Biochemist: The target is a bacterial carbon monoxide dehydrogenase, possibly just one domain: MEITNTARIEAPLDRVWSVLRDIPRTARCLPGVTLEERIDEESYKAAVTLKVGPVALNYRATIRRTAVDEAAHTAVLDVQATDTKGRGNAAATMHLSLVPDGDATTISVTADTRISGVLAQFGGSMIGAVAGRQLAQFAANVRAEAMRAGGAA

The starting design is an 88-residue minibinder: SRRAAREEVRRIRRANQRFIDYLAEIVEEYADAIHELEKKAEEEGRELSEEERERLERLKRNLRGVLARLMAVDVVDQALKAILEALA

In silico complex, binder last:
Amino acid sequence: MEITNTARIEAPLDRVWSVLRDIPRTARCLPGVTLEERIDEESYKAAVTLKVGPVALNYRATIRRTAVDEAAHTAVLDVQATDTKGRGNAAATMHLSLVPDGDATTISVTADTRISGVLAQFGGSMIGAVAGRQLAQFAANVRAEAMRAGGAA
Amino acid sequence: SRRAAREEVRRIRRANQRFIDYLAEIVEEYADAIHELEKKAEEEGRELSEEERERLERLKRNLRGVLARLMAVDVVDQALKAILEALA
Repeated sequence: MEITNTARIEAPLDRVWSVLRDIPRTARCLPGVTLEERIDEESYKAAVTLKVGPVALNYRATIRRTAVDEAAHTAVLDVQATDTKGRGNAAATMHLSLVPDGDATTISVTADTRISGVLAQFGGSMIGAVAGRQLAQFAANVRAEAMRAGGAA
Repeated sequence: SRRAAREEVRRIRRANQRFIDYLAEIVEEYADAIHELEKKAEEEGRELSEEERERLERLKRNLRGVLARLMAVDVVDQALKAILEALA
């Protein structure tokens, strides 16, 4: 299943990219994500809680950045996640890109996903809606992180 | 009274939370049943029988129904939350 979401981040592209190129800083902006272990420079283990309404789904994930293009402001991430009770899996290849949007930045995320278990039973339109909401909250958090780290304003 | 109205809404929200907790337990039961069915076939290196496939689809259908109910109760709770804010 392919999911595409776009959000506007009210911060300059260079500041947004400085956050996104740093996996620990990016992770602090993701709702429900806690980095548990750095495997290597490009790979991390994480705990993920995904809320869909009153339902909370808990995963253990491995996140690996497989490509980054500093000039194009793009990155590719591979995510492999297992429900903490072992009753479902989620896998995604995520393509992120940033483009300038005046004084702001547009982020686009395209994810090729495979999902099983409880999450799969919500269906594709709901999963897409959840992904969009997660990206919107992420965008808000990235703005705050980029502006705080860039306290030069 | 305004205070009495707020207390009634809070009471309803607590009851709804108990219902959410109950439905969440049902989700876990279906998730477990689905997992055990799929795990058994995987461990035995075989495909599901026709009977097992039918049971799996029933379990999945029932799980989808419980999830839909949970989403509906959440909508009600969000409305009650808004009413509390208006009564503050």

Where do they meet?

Structural biologist: Two binder helices cover the target's nonpolar Val52–Val55 stretch, its Lys85–Arg87 loop, and its helical Val118, Gln121, Phe122 and Met126. Every structure and binding verdict here is computed, not measured.

Biochemist: The binder's Arg64, in helix 2, lies against the target's Gln121 and hydrogen-bonds to it. Would R64L compromise the hold?

Structural biologist: Yes, severely, the prediction says. No reliable binding arrangement emerges, perhaps because leucine is shorter and its side chain cannot hydrogen-bond.

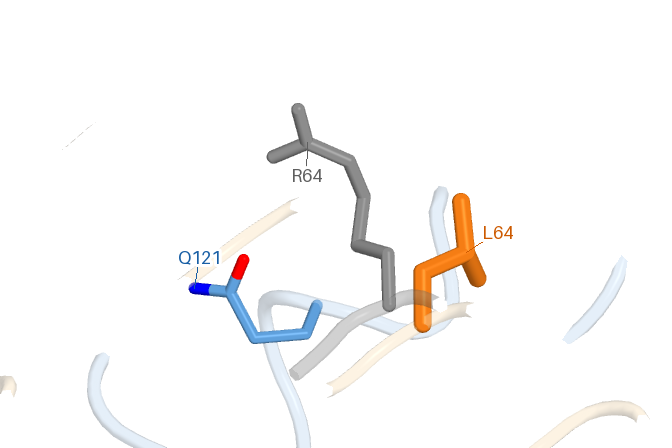
R64L beside the target's Gln121, with the old side chain gray, the new one orange and target residues blue. Dashes in these pictures mark polar contacts in a single prediction; the discussion ignores those that don't recur across predictions.

Biochemist: In helix 1, Glu28 forms salt bridges with the target's Lys85 and Arg87, plus a backbone hydrogen bond to Arg87. Is the binder worse after E28D?

Structural biologist: No, predicted binding is about the same. Aspartate keeps all three interactions, so a shorter acid apparently suffices.

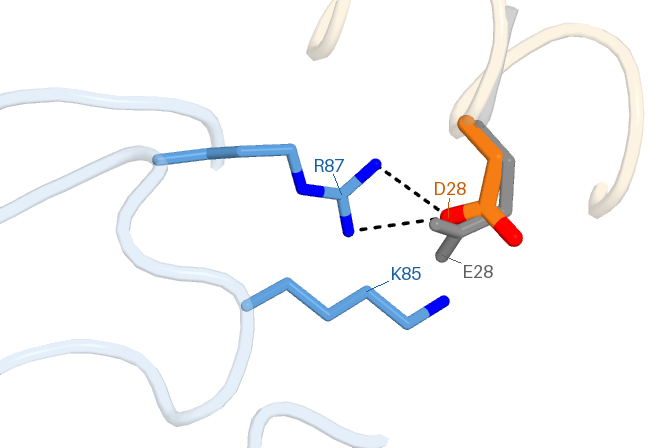
E28D with the target's Lys85 and Arg87.

Biochemist: Asp74, in helix 2, rests on the target's Gly53 and Pro54. How would D74N change engagement?

Structural biologist: It leaves modelled engagement essentially unchanged. The similarly sized asparagine touches both residues, suggesting the charge matters little.

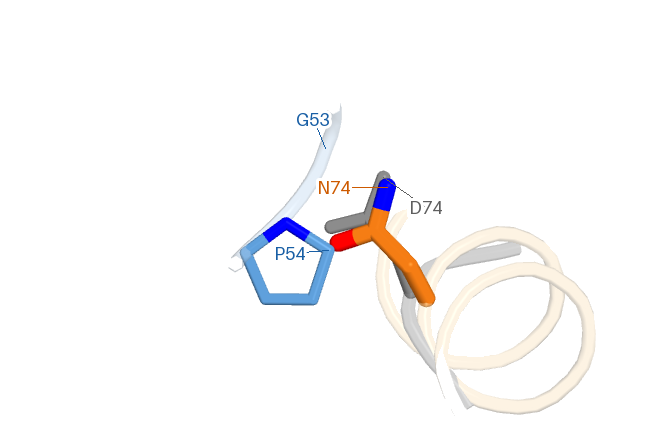
D74N with the target's Gly53 and Pro54.

Biochemist: Is E28W with H35Q harmful or helpful? Glu28 has those salt bridges, while the binder's His35 leans on the target's Arg87 and hydrogen-bonds to the Gly86 backbone.

Structural biologist: Roughly neutral, as predicted. Trp28 trades the salt bridges for packing against the target's Val55, Leu57, Arg87 and Val118. Gln35 touches Gly86 and hydrogen-bonds to the Lys85 and Gly86 backbones. Gains may offset losses, but the two mutations' effects can't be separated.

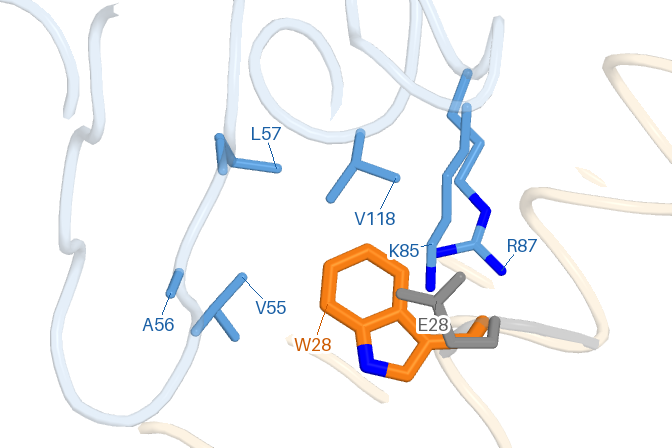
E28W with the target's Val55, Ala56, Leu57, Lys85, Arg87 and Val118.

Biochemist: Leu70, in helix 2, sits against the target's Pro54. Is L70F a good idea or a bad one?

Structural biologist: Bad; predicted affinity drops sharply. Phenylalanine touches Gly53 and Pro54, but the binder shifts. Helix 1 gains some packing, while Leu67 loses the target's Val118, Met71 loses Val52, and Glu28 loses its backbone hydrogen bond. The ring is probably too bulky for the original fit.

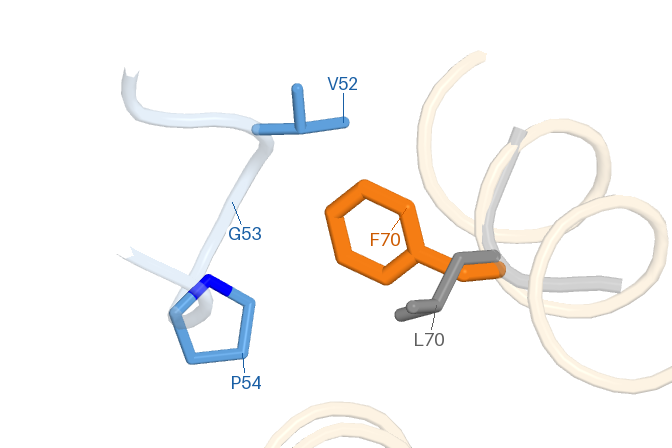
L70F with the target's Val52, Gly53 and Pro54, the old binder laid onto the new pose.

Biochemist: The binder's Glu85, near the end of helix 2, makes no lasting target contact. What happens with E85D?

Structural biologist: Computed binding hardly moves. Aspartate keeps the charge and also stays clear of the target.

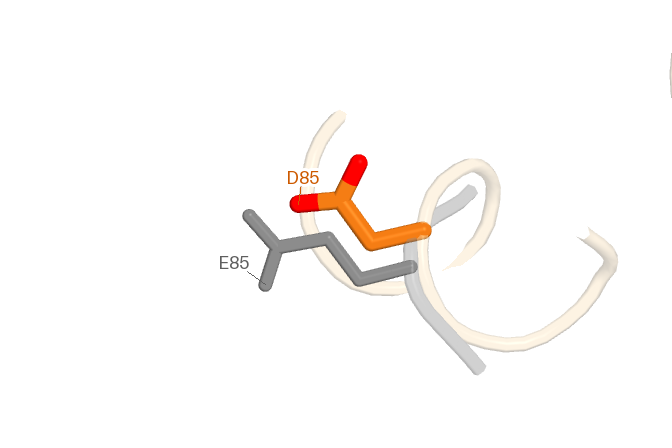
E85D, with no target residue close enough to draw.

Biochemist: Back to Leu70, on the target's Pro54. Would L70A compromise the hold?

Structural biologist: Yes, it likely would. Alanine only grazes Pro54 and Val55. Taken with phenylalanine, that suggests this spot needs a medium-sized nonpolar side chain.

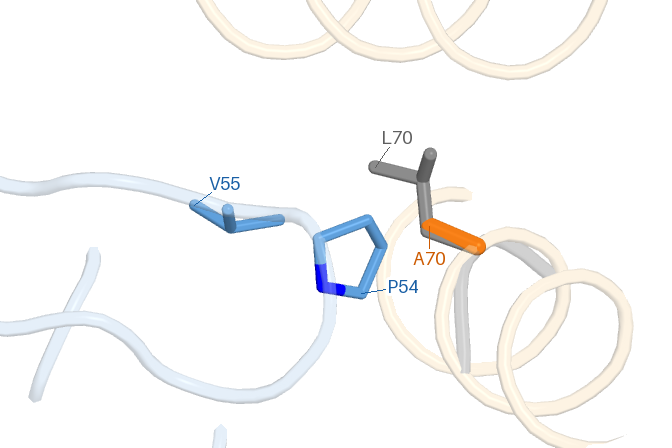
L70A with the target's Pro54 and Val55.

Biochemist: And Arg64, hydrogen-bonded to the target's Gln121: is the binder worse after R64M?

Structural biologist: Yes, it is predicted to bind worse. Methionine just brushes Gln121, and the binder's Leu63 loses the target's Val118. Both nonpolar replacements give up the hydrogen bond, so arginine's polar tip probably matters.

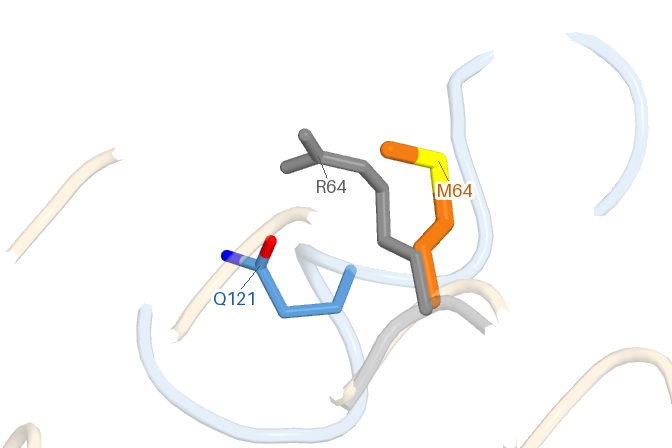
R64M with the target's Gln121.

Biochemist: How would H35Q with L70F change engagement? His35 contacts the target's Gly86 and Arg87, and Leu70 its Pro54.

Structural biologist: It greatly weakens predicted engagement, leaving no trustworthy placement. L70F alone is already very damaging, so it is the likelier cause, and glutamine doesn't rescue it.

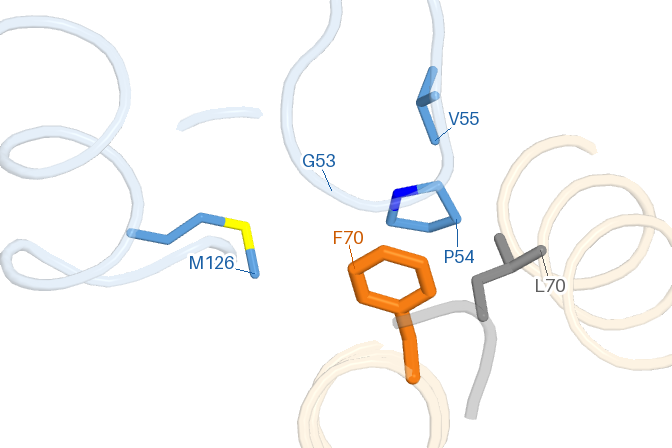
L70F with the target's Gly53, Pro54, Val55 and Met126.

Biochemist: Is E29G with D74W harmful or helpful? The binder's Glu29 has no regular target partner, and Asp74 lies on the target's Gly53 and Pro54.

Structural biologist: Helpful in the prediction, so this variant becomes the working design. Gly29 makes no steady contact, and Trp74 meets the same two residues. Its broad ring may cover glycine and proline better than a small polar group, though neither mutation is tested alone.

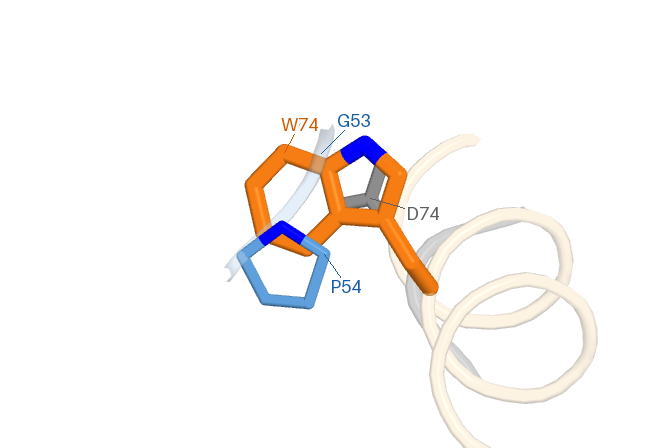
D74W with the target's Gly53 and Pro54.

Biochemist: Ala24, in helix 1, has no consistent contact with the target. Is A24L a good idea or a bad one?

Structural biologist: Good; predicted affinity rises, and Leu24 joins Gly29 and Trp74 in the working design. Leucine reaches the target's Val55, plausibly burying nonpolar surface that alanine is too short to cover.

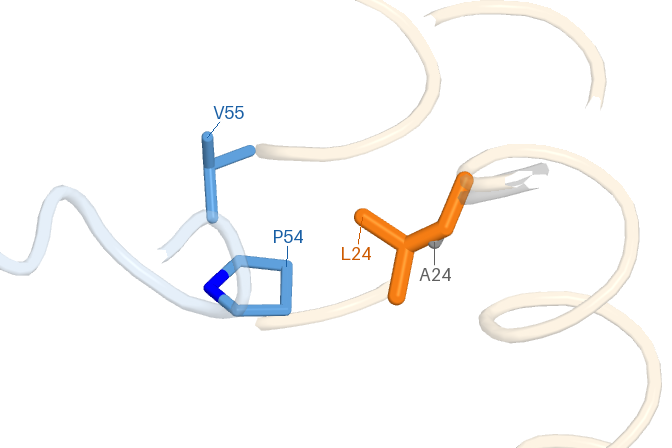
A24L with the target's Pro54 and Val55.

Biochemist: Leu84, late in helix 2, doesn't steadily touch the target. What happens with L84E?

Structural biologist: Modelled binding holds steady. Glutamate stays off the target too, which probably explains why the charge is tolerated.

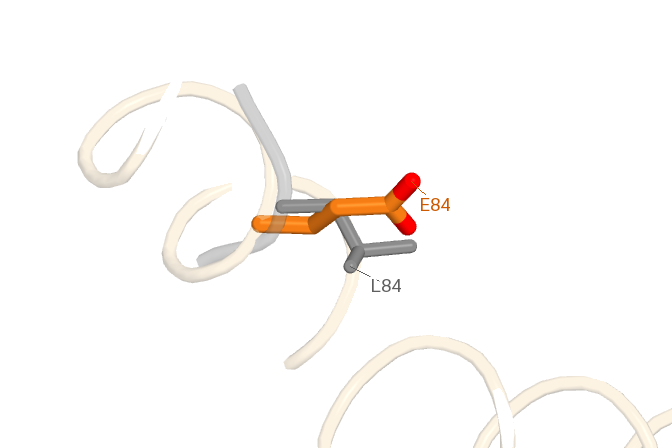
L84E, with no target residue near enough to show.

Biochemist: Leu24 now rests on the target's Val55. Would L24E compromise the hold?

Structural biologist: Yes, the hold is expected to loosen. Glutamate scarcely reaches Pro54 and Val55, and the binder's Ile20 loses Pro54, although Glu28 regains a backbone hydrogen bond to Arg87 that the working design lacks. A charge seems ill suited to this nonpolar patch.

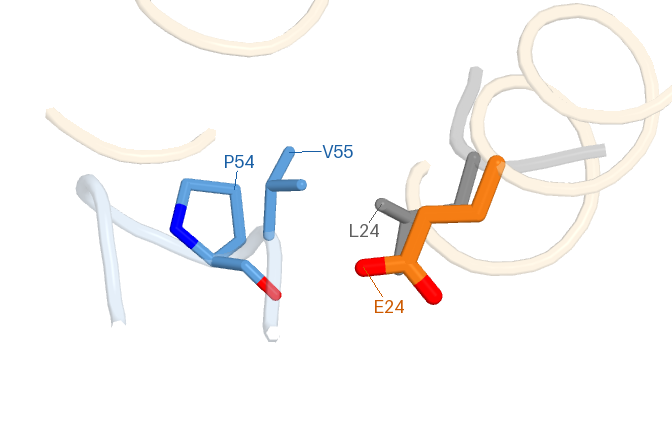
L24E with the target's Pro54 and Val55.

Biochemist: Ile26, in helix 1, has no stable target contact. Is the binder worse after I26E?

Structural biologist: No, computed binding is much the same. Glu26 finds no partner either. Glu28 again recovers its backbone hydrogen bond, without evident benefit.

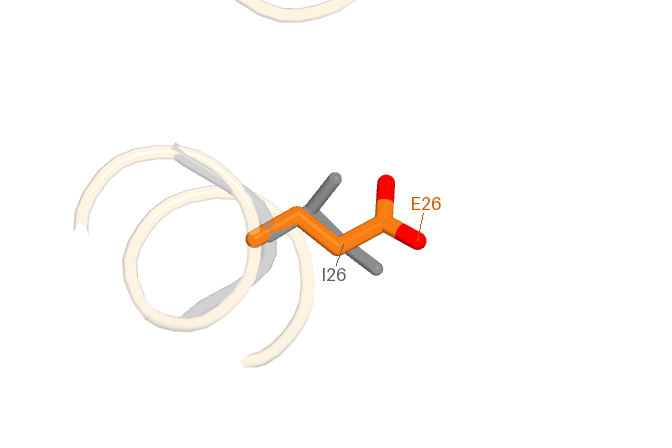
I26E, with no target residue within drawing range.

Biochemist: How would L67W with L70A change engagement? In helix 2, Leu67 nestles against the target's Val118, Gln121 and Phe122, and Leu70 against Pro54.

Structural biologist: Predicted engagement weakens drastically, with no dependable bound arrangement. L70A alone costs less in the starting design, so tryptophan may add crowding, but L67W is never isolated.

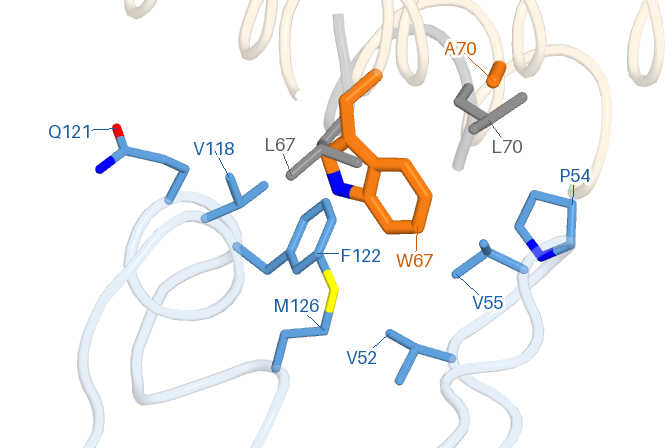
L67W and L70A with the target's Val52, Pro54, Val55, Val118, Gln121, Phe122 and Met126.

Biochemist: The binder's Ile12, in helix 1, and Glu54, in helix 2, both lack lasting target contacts. Is I12Q with E54R harmful or helpful?

Structural biologist: Neither, by prediction. Both new residues also stay off the interface, presumably why even a charge reversal makes little difference.

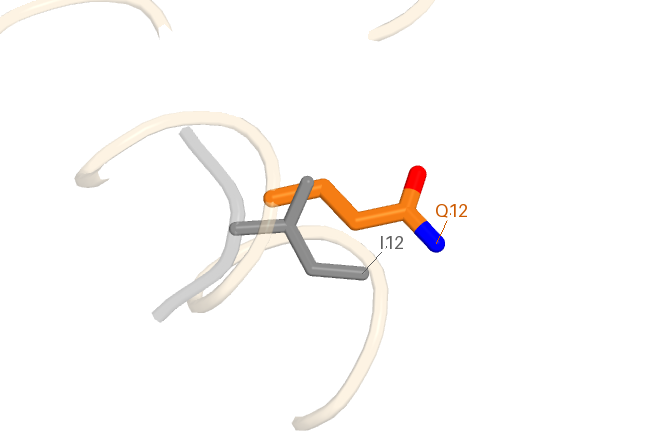
I12Q, with no target residue close enough to draw.

Biochemist: Which design comes out best?

Structural biologist: The one carrying A24L, E29G and D74W, predicted to bind far better than the start, with a confidently modelled interface: SRRAAREEVRRIRRANQRFIDYLLEIVEGYADAIHELEKKAEEEGRELSEEERERLERLKRNLRGVLARLMAVWVVDQALKAILEALA

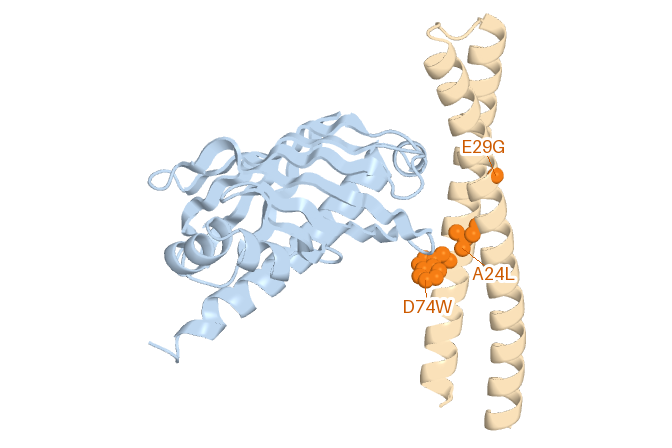
The final complex, target pale blue and binder pale orange, with side chains that differ from the start as orange spheres.

Biochemist: So what does this target want?

Structural biologist: The predictions favor nonpolar cover over its Val52–Val55 stretch: the binder's Ile20 and Leu70 on Pro54, Leu24 on Val55, Met71 on Val52, and probably Trp74 on Gly53 and Pro54. Against the target's helix, they favor keeping Leu67 on Val118 and Phe122, and Arg64 hydrogen-bonded to Gln121.

The basic loop looks more accommodating. The binder's Glu28 and Asp32 supply salt bridges there, but position 28 also accepts aspartate, or tryptophan alongside Gln35. Away from the interface, binder positions 12, 26, 54, 84 and 85 tolerate the substitutions tried.

The predictions argue against a nonpolar residue at 64, an acid at 24, and either enlarging Leu70 to an aromatic or trimming it to alanine, especially with tryptophan at 67.